# A nanobody against fungal cytochrome c oxidase subunit 6

The starting design was a nanobody that lay across a mostly helical face of its target, subunit 6 of fungal mitochondrial cytochrome c oxidase. All structures and binding outcomes here were computed predictions, not experimental measurements.

Target sequence: MSHSQDRNNFESFNEKYEKFFKNVEDLFELQRGLNNAFAYDFVPMPSVIEEALRAARRVNDFPTAVRIFEGIKHKVKNKKQYQQYLDELKSLREELGISLKEELM

Starting nanobody: QVQLQESGGGLVQAGGSLRLSCAASGRTSYIQTMGWFRQAPGKEREFVAAITRSGVYIKYVDSVKGRFTISRDNSKNTVYLEMNSLKPEDTAVYYCGAILRIVDDYDDEEAYDYWGQGTQVTVSS

Predicted structure:
């Protein structure tokens, strides 16, 4: 409806999933949370993606980390926005040893 | 719900320096980009500088490049604008703004979700 309501919904969405990913400790719940988060019209902000990536590392599941980036890639409006996500998350990707799908091919 | 509060404005002679601060409160964990705009009397609000959460993306309007430096301290939820070699043309009310999500253009006033109330910078000759 309004930009104000969309903004509030986006803030609440990010708060919910940041908290969820910070606390998740098993792969099944992590994958359920990712399914739910990526079903929204919102793209999670980089800080929420950071927590999801840390969760994937915590449960030691590399395919889930690759899936997160593929999810972002398919939800952003264009390649310029995807590149911004990649750049904002570069230090964390390097810290966690995460390869992108395009880097594996 | 984000509140932005600018500070550090004042009166300074041409060639001088000022440091503006903008403290964010509320849901600050979800601010992706912070920026500065300015508005001189009788003019439209003008983009000055912006910086993303990681600091990887930084943009300046051409007229301030080399003189102004934007920086950000996420632990304090604060963005700074260090203004050096000030000119009378820099006289304006400076506004802090915040964007919640990834956008294409940080210099687009319409992309900003929250604004501060402004701080006056006056540069005398």
């Amino acid at each position: 409806m309004s930009h104000s309501q969309d903004r509030n919904n986006f803030e609440s969405f990010n708060e919910k999933y940041e908290k969820f990913f910070k606390n998740v400790e098993d792969l099944f719940e992590l994958q359920r949370g990712l399914n739910n988060a990526f079903a929204y019209d919102f793209v999670p902000m980089p800080s929420v993606i950071e927590e999801a990536l840390r969760a994937a590392r915590r449960v030691n599941d590399f395919p889930t980390a690759v899936r997160i980036f593929e999810g972002i890639k398919h939800k952003v409006k264009n390649k310029k926005q995807y590149q911004q996500y990649l750049d904002e998350l570069k230090s964390l990707r390097e810290e966690l040893g995460i390869s992108l799908k395009e880097e594996l091919m | 719900q984000v509140q932005l509060q600018e500070s550090g404005g004042g009166l300074v002679q041409a060639g001088g320096s000022l440091r503006l601060s903008c403290a964010a409160s509320g849901r600050t964990s979800y601010i992706q980009t912070m920026g500065w705009f300015r508005q001189a009397p009788g003019k439209e609000r003008e983009f000055v500088a912006a910086i993303t959460r990681s600091g990887v993306y930084i943009k300046y309007v051409d007229s301030v490049k080399g003189r102004f430096t934007i920086s950000r301290d996420n632990s304090k939820n604060t963005v700074y604008l260090e203004m050096n070699s000030l000119k009378p043309e820099d006289t304006a009310v400076y506004y802090c703004g915040a964007i919640l999500r990834i956008v294409d253009d940080y210099d687009d006033e319409e992309a900003y979700d929250y604004w501060g109330q402004g701080t006056q910078v006056t540069v005398s000759s």

Residues are numbered sequentially along each chain, not by an antibody scheme. The binder's CDR1 faced the target's Glu11, Glu15 and Glu18, while CDR2 met another acidic patch at Asp87 and Glu88. CDR3 spanned both regions, reaching from the target's Arg7 and Phe10 to its Lys80 and Gln84. Each trial mutated the best design so far, called the parent.

## Around the target's Glu11

Trial 1 made Y114I in CDR3, where Tyr114 had rested against the target's Arg7 and Glu11 and hydrogen-bonded to the latter. Computed binding went down. Ile114 made no lasting contact, and the binder's Arg27 also lost its salt bridge to Glu11. Isoleucine is shorter and has no hydroxyl, so it probably could not sustain this polar network.

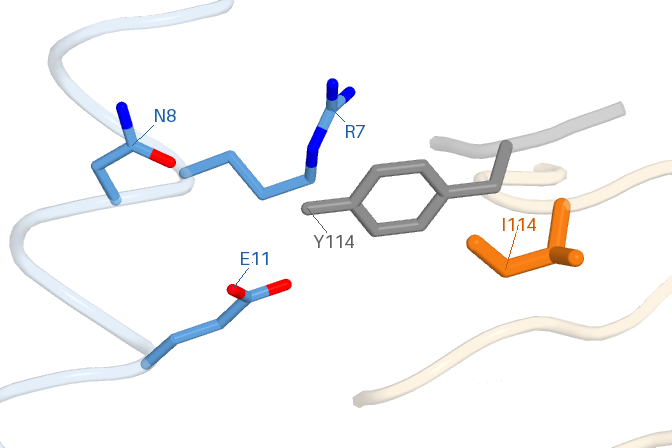
Y114I near the target's Arg7, Asn8 and Glu11, with the old side chain gray, the new one orange and target residues blue. Dashes in these pictures mark polar contacts in a single prediction; the text follows the consensus of the predictions, so the two can differ.

Trial 2 introduced R27N in CDR1. Arg27 had formed salt bridges with the target's Glu11 and Glu15 and a hydrogen bond to Ser12. The mutation was predicted to be harmless, though it was not kept. Asn27 only grazed Glu11, suggesting that the salt bridges added little overall, as can happen when water competes for charged groups.

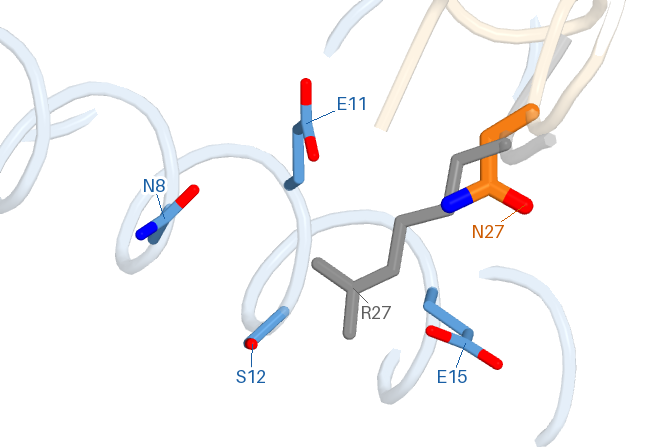
R27N beside the target's Glu11, Ser12 and Glu15.

## The target's Lys80 to Glu88 helix and the flanking contacts

Trial 3 combined S29T in CDR1 with D104H in CDR3. Ser29 had brushed the target's Glu18, Met45 and Ser47, while Asp104 hydrogen-bonded to Asn78, Gln81 and, through its backbone, Lys80. The predicted loss was large. The nanobody could no longer be placed reliably, so its contacts could not be read. Disruption of Asp104's hydrogen bonds is a plausible cause, but neither mutation was tried alone.

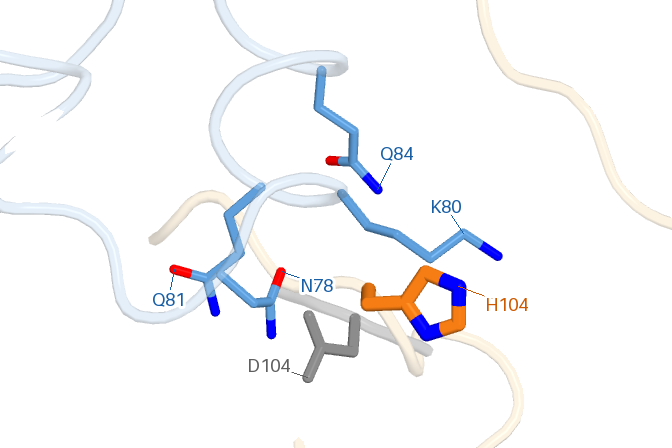
D104H with the target's Asn78, Lys80, Gln81 and Gln84.

Trial 4 paired V56N in CDR2 with Y114W. Val56 had leaned on the target's Asp87, and Tyr114 on Arg7 and Glu11. The variant was a poorer predicted binder. Asn56 gained a hydrogen bond to Asp87's backbone, but its neighbor Tyr57 lost hold of the target's Gln84 and Asp87, and Trp114 scarcely reached Glu11. Either disturbance could have contributed.

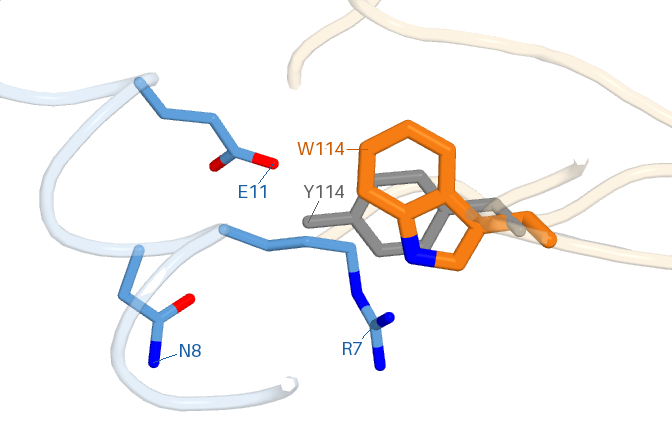
Y114W near the target's Arg7, Asn8 and Glu11.

Trial 5 shortened CDR2 side chains with T52S and V56A. Thr52 had touched and hydrogen-bonded to the target's Glu88, and Val56 had touched Asp87. Computed binding went up, and this design became the parent. Ser52 kept the hydrogen bond and Ala56 still met Asp87. No new contact explained the gain, although removing branched side chains may have let the loop settle more easily.

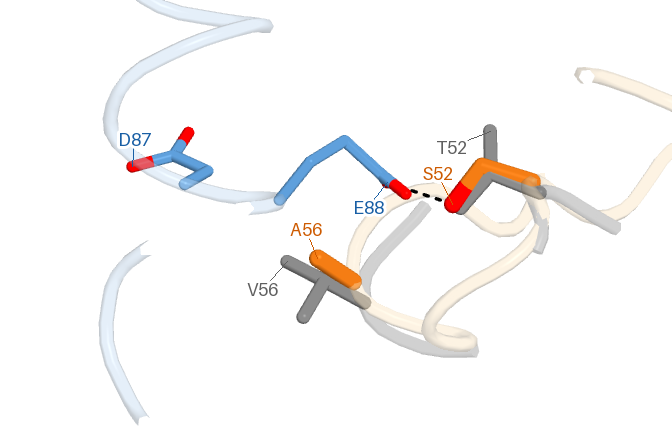
T52S and V56A facing the target's Asp87 and Glu88.

Trial 6 made A56F in CDR2 and Y106L in CDR3. Ala56 had sat against the target's Asp87, while Tyr106 hydrogen-bonded to Gln84. The pair was predicted to be helpful, and both were carried forward. Phe56 lay against Asp87, whereas Leu106 had no stable partner. The ring may have covered more of the helix surface, but its effect could not be separated from that of Y106L.

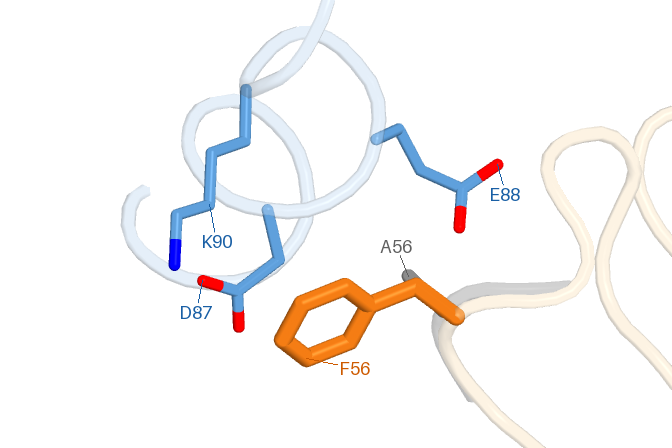
A56F beside the target's Asp87, Glu88 and Lys90.

## Along the target's N-terminal helix

Trial 7 tested R101K in CDR3, where Arg101 had formed a salt bridge with the target's Asp6 and lain against Phe10. Computed binding was essentially unchanged, and the parent stayed. Lys101 reproduced these interactions, presumably because it also offers a positive charge on a long aliphatic stem.

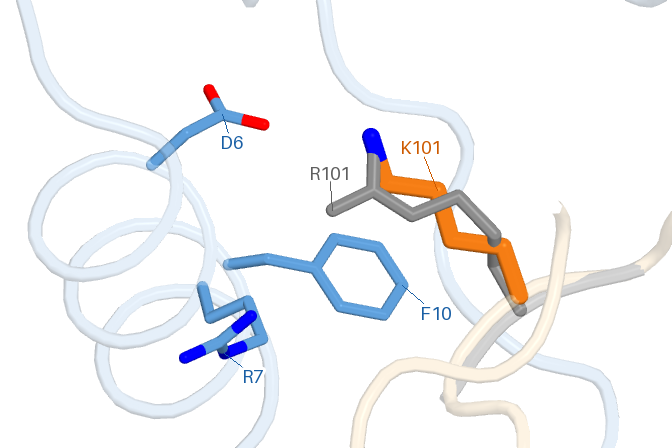
R101K with the target's Asp6, Arg7 and Phe10.

Trial 8 brought V103N and D113Q into CDR3. The backbone of Val103 had hydrogen-bonded to the target's Gln84, and that of Asp113 to Arg7, which Asp113 also rested against. Computed binding fell sharply. Those contacts survived, although the binder's Leu100 left Arg7 and its Arg27 lost the bond to Ser12. The contacts did not clearly explain so large a drop; removing a negative charge near Arg7 or altering the loop's preferred shape might have mattered.

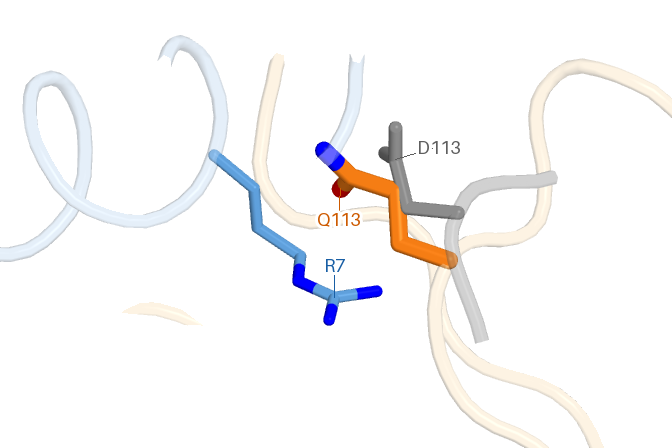
D113Q next to the target's Arg7.

Trial 9 made Y30S in CDR1. Tyr30 had spread over the target's Asn14, Glu15, Glu18 and Met45, with a hydrogen bond to Glu18. The change was predicted to be neutral and was not adopted. Ser30 merely skimmed Glu11 and Met45, so the ring's broad footprint apparently overstated its contribution.

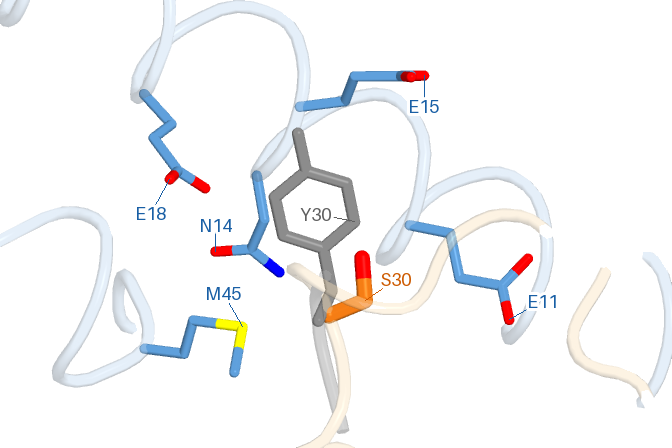
Y30S among the target's Asn14, Glu15, Glu18 and Met45.

## CDR2 and its partners in CDR3

Trial 10 combined S54I and Y57L in CDR2. Ser54 had hydrogen-bonded to the target's Glu88 through side chain and backbone, while Tyr57 lay on Gln84 and Asp87 and hydrogen-bonded to Asp87. The result was a much poorer predicted binder. Ile54 still touched Glu88 and Leu57 touched Gln84, but those hydrogen bonds vanished, as did the one from the binder's Ser52. A new salt bridge from its Arg53 to Glu88 apparently could not offset placing hydrocarbon where the carboxylates had found donors.

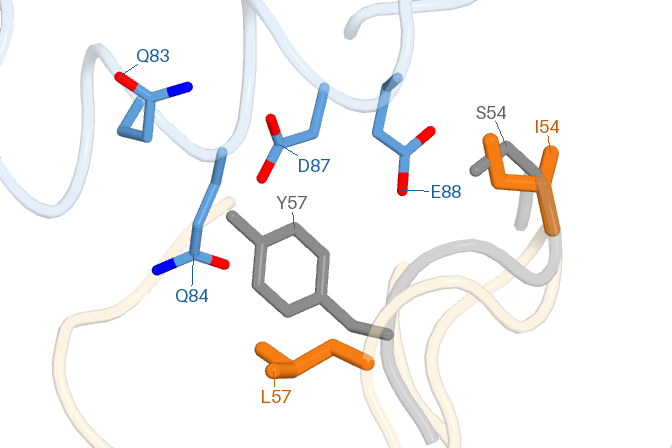
S54I and Y57L facing the target's Gln84, Asp87 and Glu88.

Trial 11 made Y57S and Y114W, replacing the tyrosines that hydrogen-bonded to the target's Asp87 and Glu11, respectively. Together they were predicted to be very harmful. Ser57 hardly reached Asp87 or Glu88, and Trp114 touched Arg7 without bonding to Glu11. Tyrosine's combination of reach and a hydroxyl probably mattered at one or both sites.

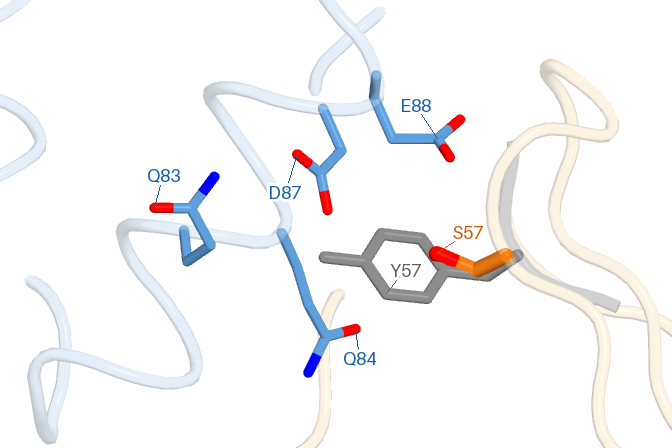
Y57S near the target's Gln84, Asp87 and Glu88.

Trial 12 paired F56Y with D113G. Phe56 had rested on the target's Asp87, and Asp113 had met Arg7 through packing and a backbone hydrogen bond. A predicted loss followed. Tyr56 kept its contact, while Gly113 all but lost Arg7. Glycine's missing charge and greater flexibility could account for this, though the added hydroxyl at position 56 could not be excluded.

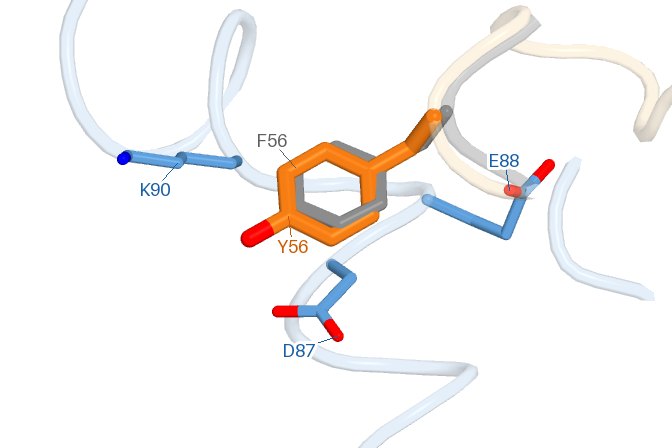
F56Y beside the target's Asp87, Glu88 and Lys90.

Trial 13 introduced F56G and, in CDR3, L100I. Phe56 had covered the target's Asp87, and Leu100 had nestled among Arg7, Phe10 and Glu11. Computed binding declined. Gly56 had no persistent contact, Ile100 traded Arg7 for Met45, and the binder's Arg27 let go of Glu11 and its bond to Ser12. The missing ring, the altered branching or both may have loosened the fit.

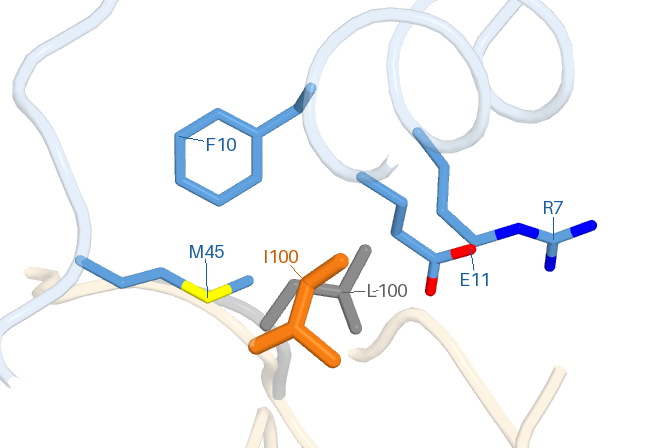
L100I among the target's Arg7, Phe10, Glu11 and Met45.

## The target's Phe10 and Met45 surface and its polar surroundings

Trial 14 made R101P, replacing the CDR3 arginine that paired with the target's Asp6 and touched Phe10. This gave a predicted gain and a new parent. Pro101 gave up the salt bridge but lay against Met1 and Phe10. Since lysine had preserved the charge without benefit, proline's compact nonpolar ring or its stiffening of the loop probably outweighed the ion pair.

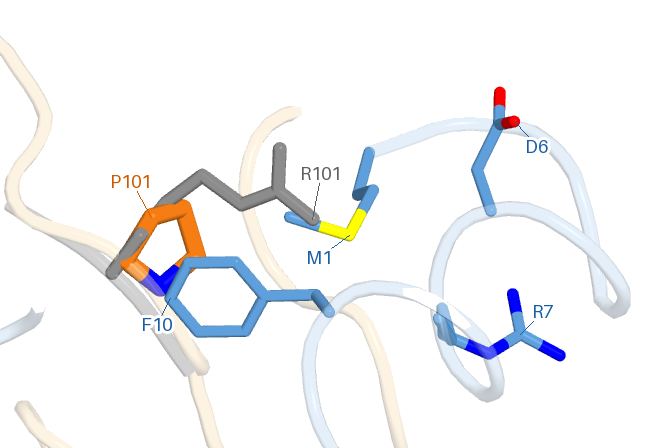
R101P with the target's Met1, Asp6 and Phe10.

Trial 15 combined Y30N with D113Y. Tyr30 had stretched from the target's Asn14, Glu15 and Glu18 to Met45, and Asp113 had sat against Arg7. Computed binding went down steeply. Asn30 retained only Met45, and Tyr113 touched Arg7 and bonded to it through the backbone, while the binder's Leu100 lost that arginine. Serine's earlier acceptance at position 30 casts suspicion on D113Y, but asparagine need not behave like serine.

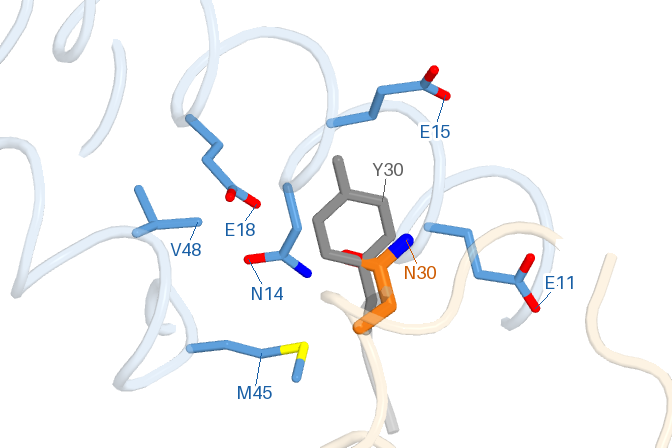
Y30N near the target's Asn14, Glu15, Glu18 and Met45.

Trial 16 placed S54R and Y57R in CDR2, where Ser54 had hydrogen-bonded to the target's Glu88 and Tyr57 to Asp87. The pair was predicted to be strongly harmful. Arg54 formed salt bridges with the target's Glu50 and Glu88, but the binder's Ser52 lost its bond to Glu88. Arg57 bonded to Gln84, abandoned Asp87 and approached the target's positively charged Lys80. Repulsion and disturbed hydrogen bonding likely cost more than the salt bridges returned.

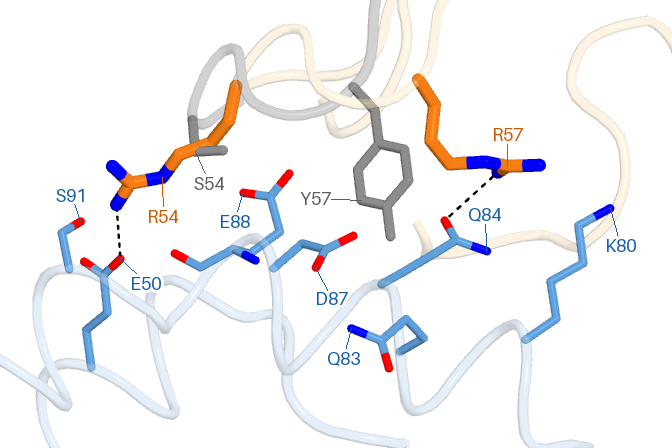
S54R and Y57R with the target's Glu50, Lys80, Gln84, Asp87 and Glu88.

Trial 17 made L100I and D113L in CDR3. Leu100 had contacted the target's Arg7, Phe10 and Glu11, and Asp113 had adjoined Arg7. The variant was a far poorer predicted binder. Ile100 touched Phe10 and Met45, while Leu113 stayed against Arg7 without a complementary charge. Both mutations may have weakened the hold around that arginine, and neither was isolated.

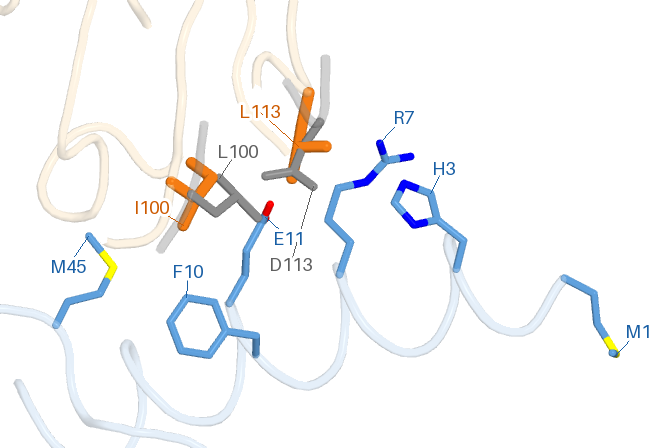
L100I and D113L near the target's Arg7, Phe10, Glu11 and Met45.

## The whole interface

The best design came from trial 14 and differed from the start by T52S, V56F, R101P and Y106L. It was a far better predicted binder than the starting nanobody, with a confidently modelled interface.

Final nanobody: QVQLQESGGGLVQAGGSLRLSCAASGRTSYIQTMGWFRQAPGKEREFVAAISRSGFYIKYVDSVKGRFTISRDNSKNTVYLEMNSLKPEDTAVYYCGAILPIVDDLDDEEAYDYWGQGTQVTVSS

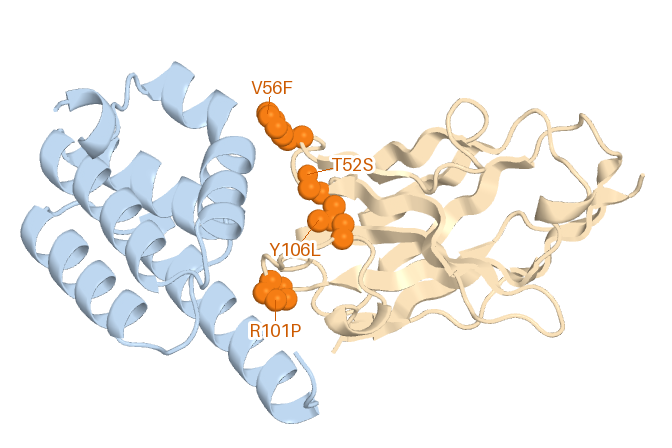
The final complex, with the target pale blue, the binder pale orange and side chains that differ from the start as orange spheres.

At the target's Asp87 and Glu88, the predictions favored neutral hydrogen-bond donors: serines at binder positions 52 and 54 and tyrosine at 57, with phenylalanine at 56 alongside. Near the target's N-terminus they favored the binder's Leu100 and Pro101 against Phe10, Tyr114 reaching Glu11, and Asp113 beside Arg7. Single mutations supported Pro101 and Tyr114, whereas the other preferences rested on paired changes. Between these patches, the best design kept the polar bonds of its Asp104 and the nonpolar packing of its Ile102, which was never varied.

The predictions tolerated smaller polar residues in place of the binder's Arg27 or Tyr30 when each was changed alone. They disfavored every variant that replaced Tyr57, Asp113 or Tyr114, and they argued against exchanging the hydroxyls at positions 54 and 57 for either aliphatic side chains or arginines, however acidic the facing surface appeared.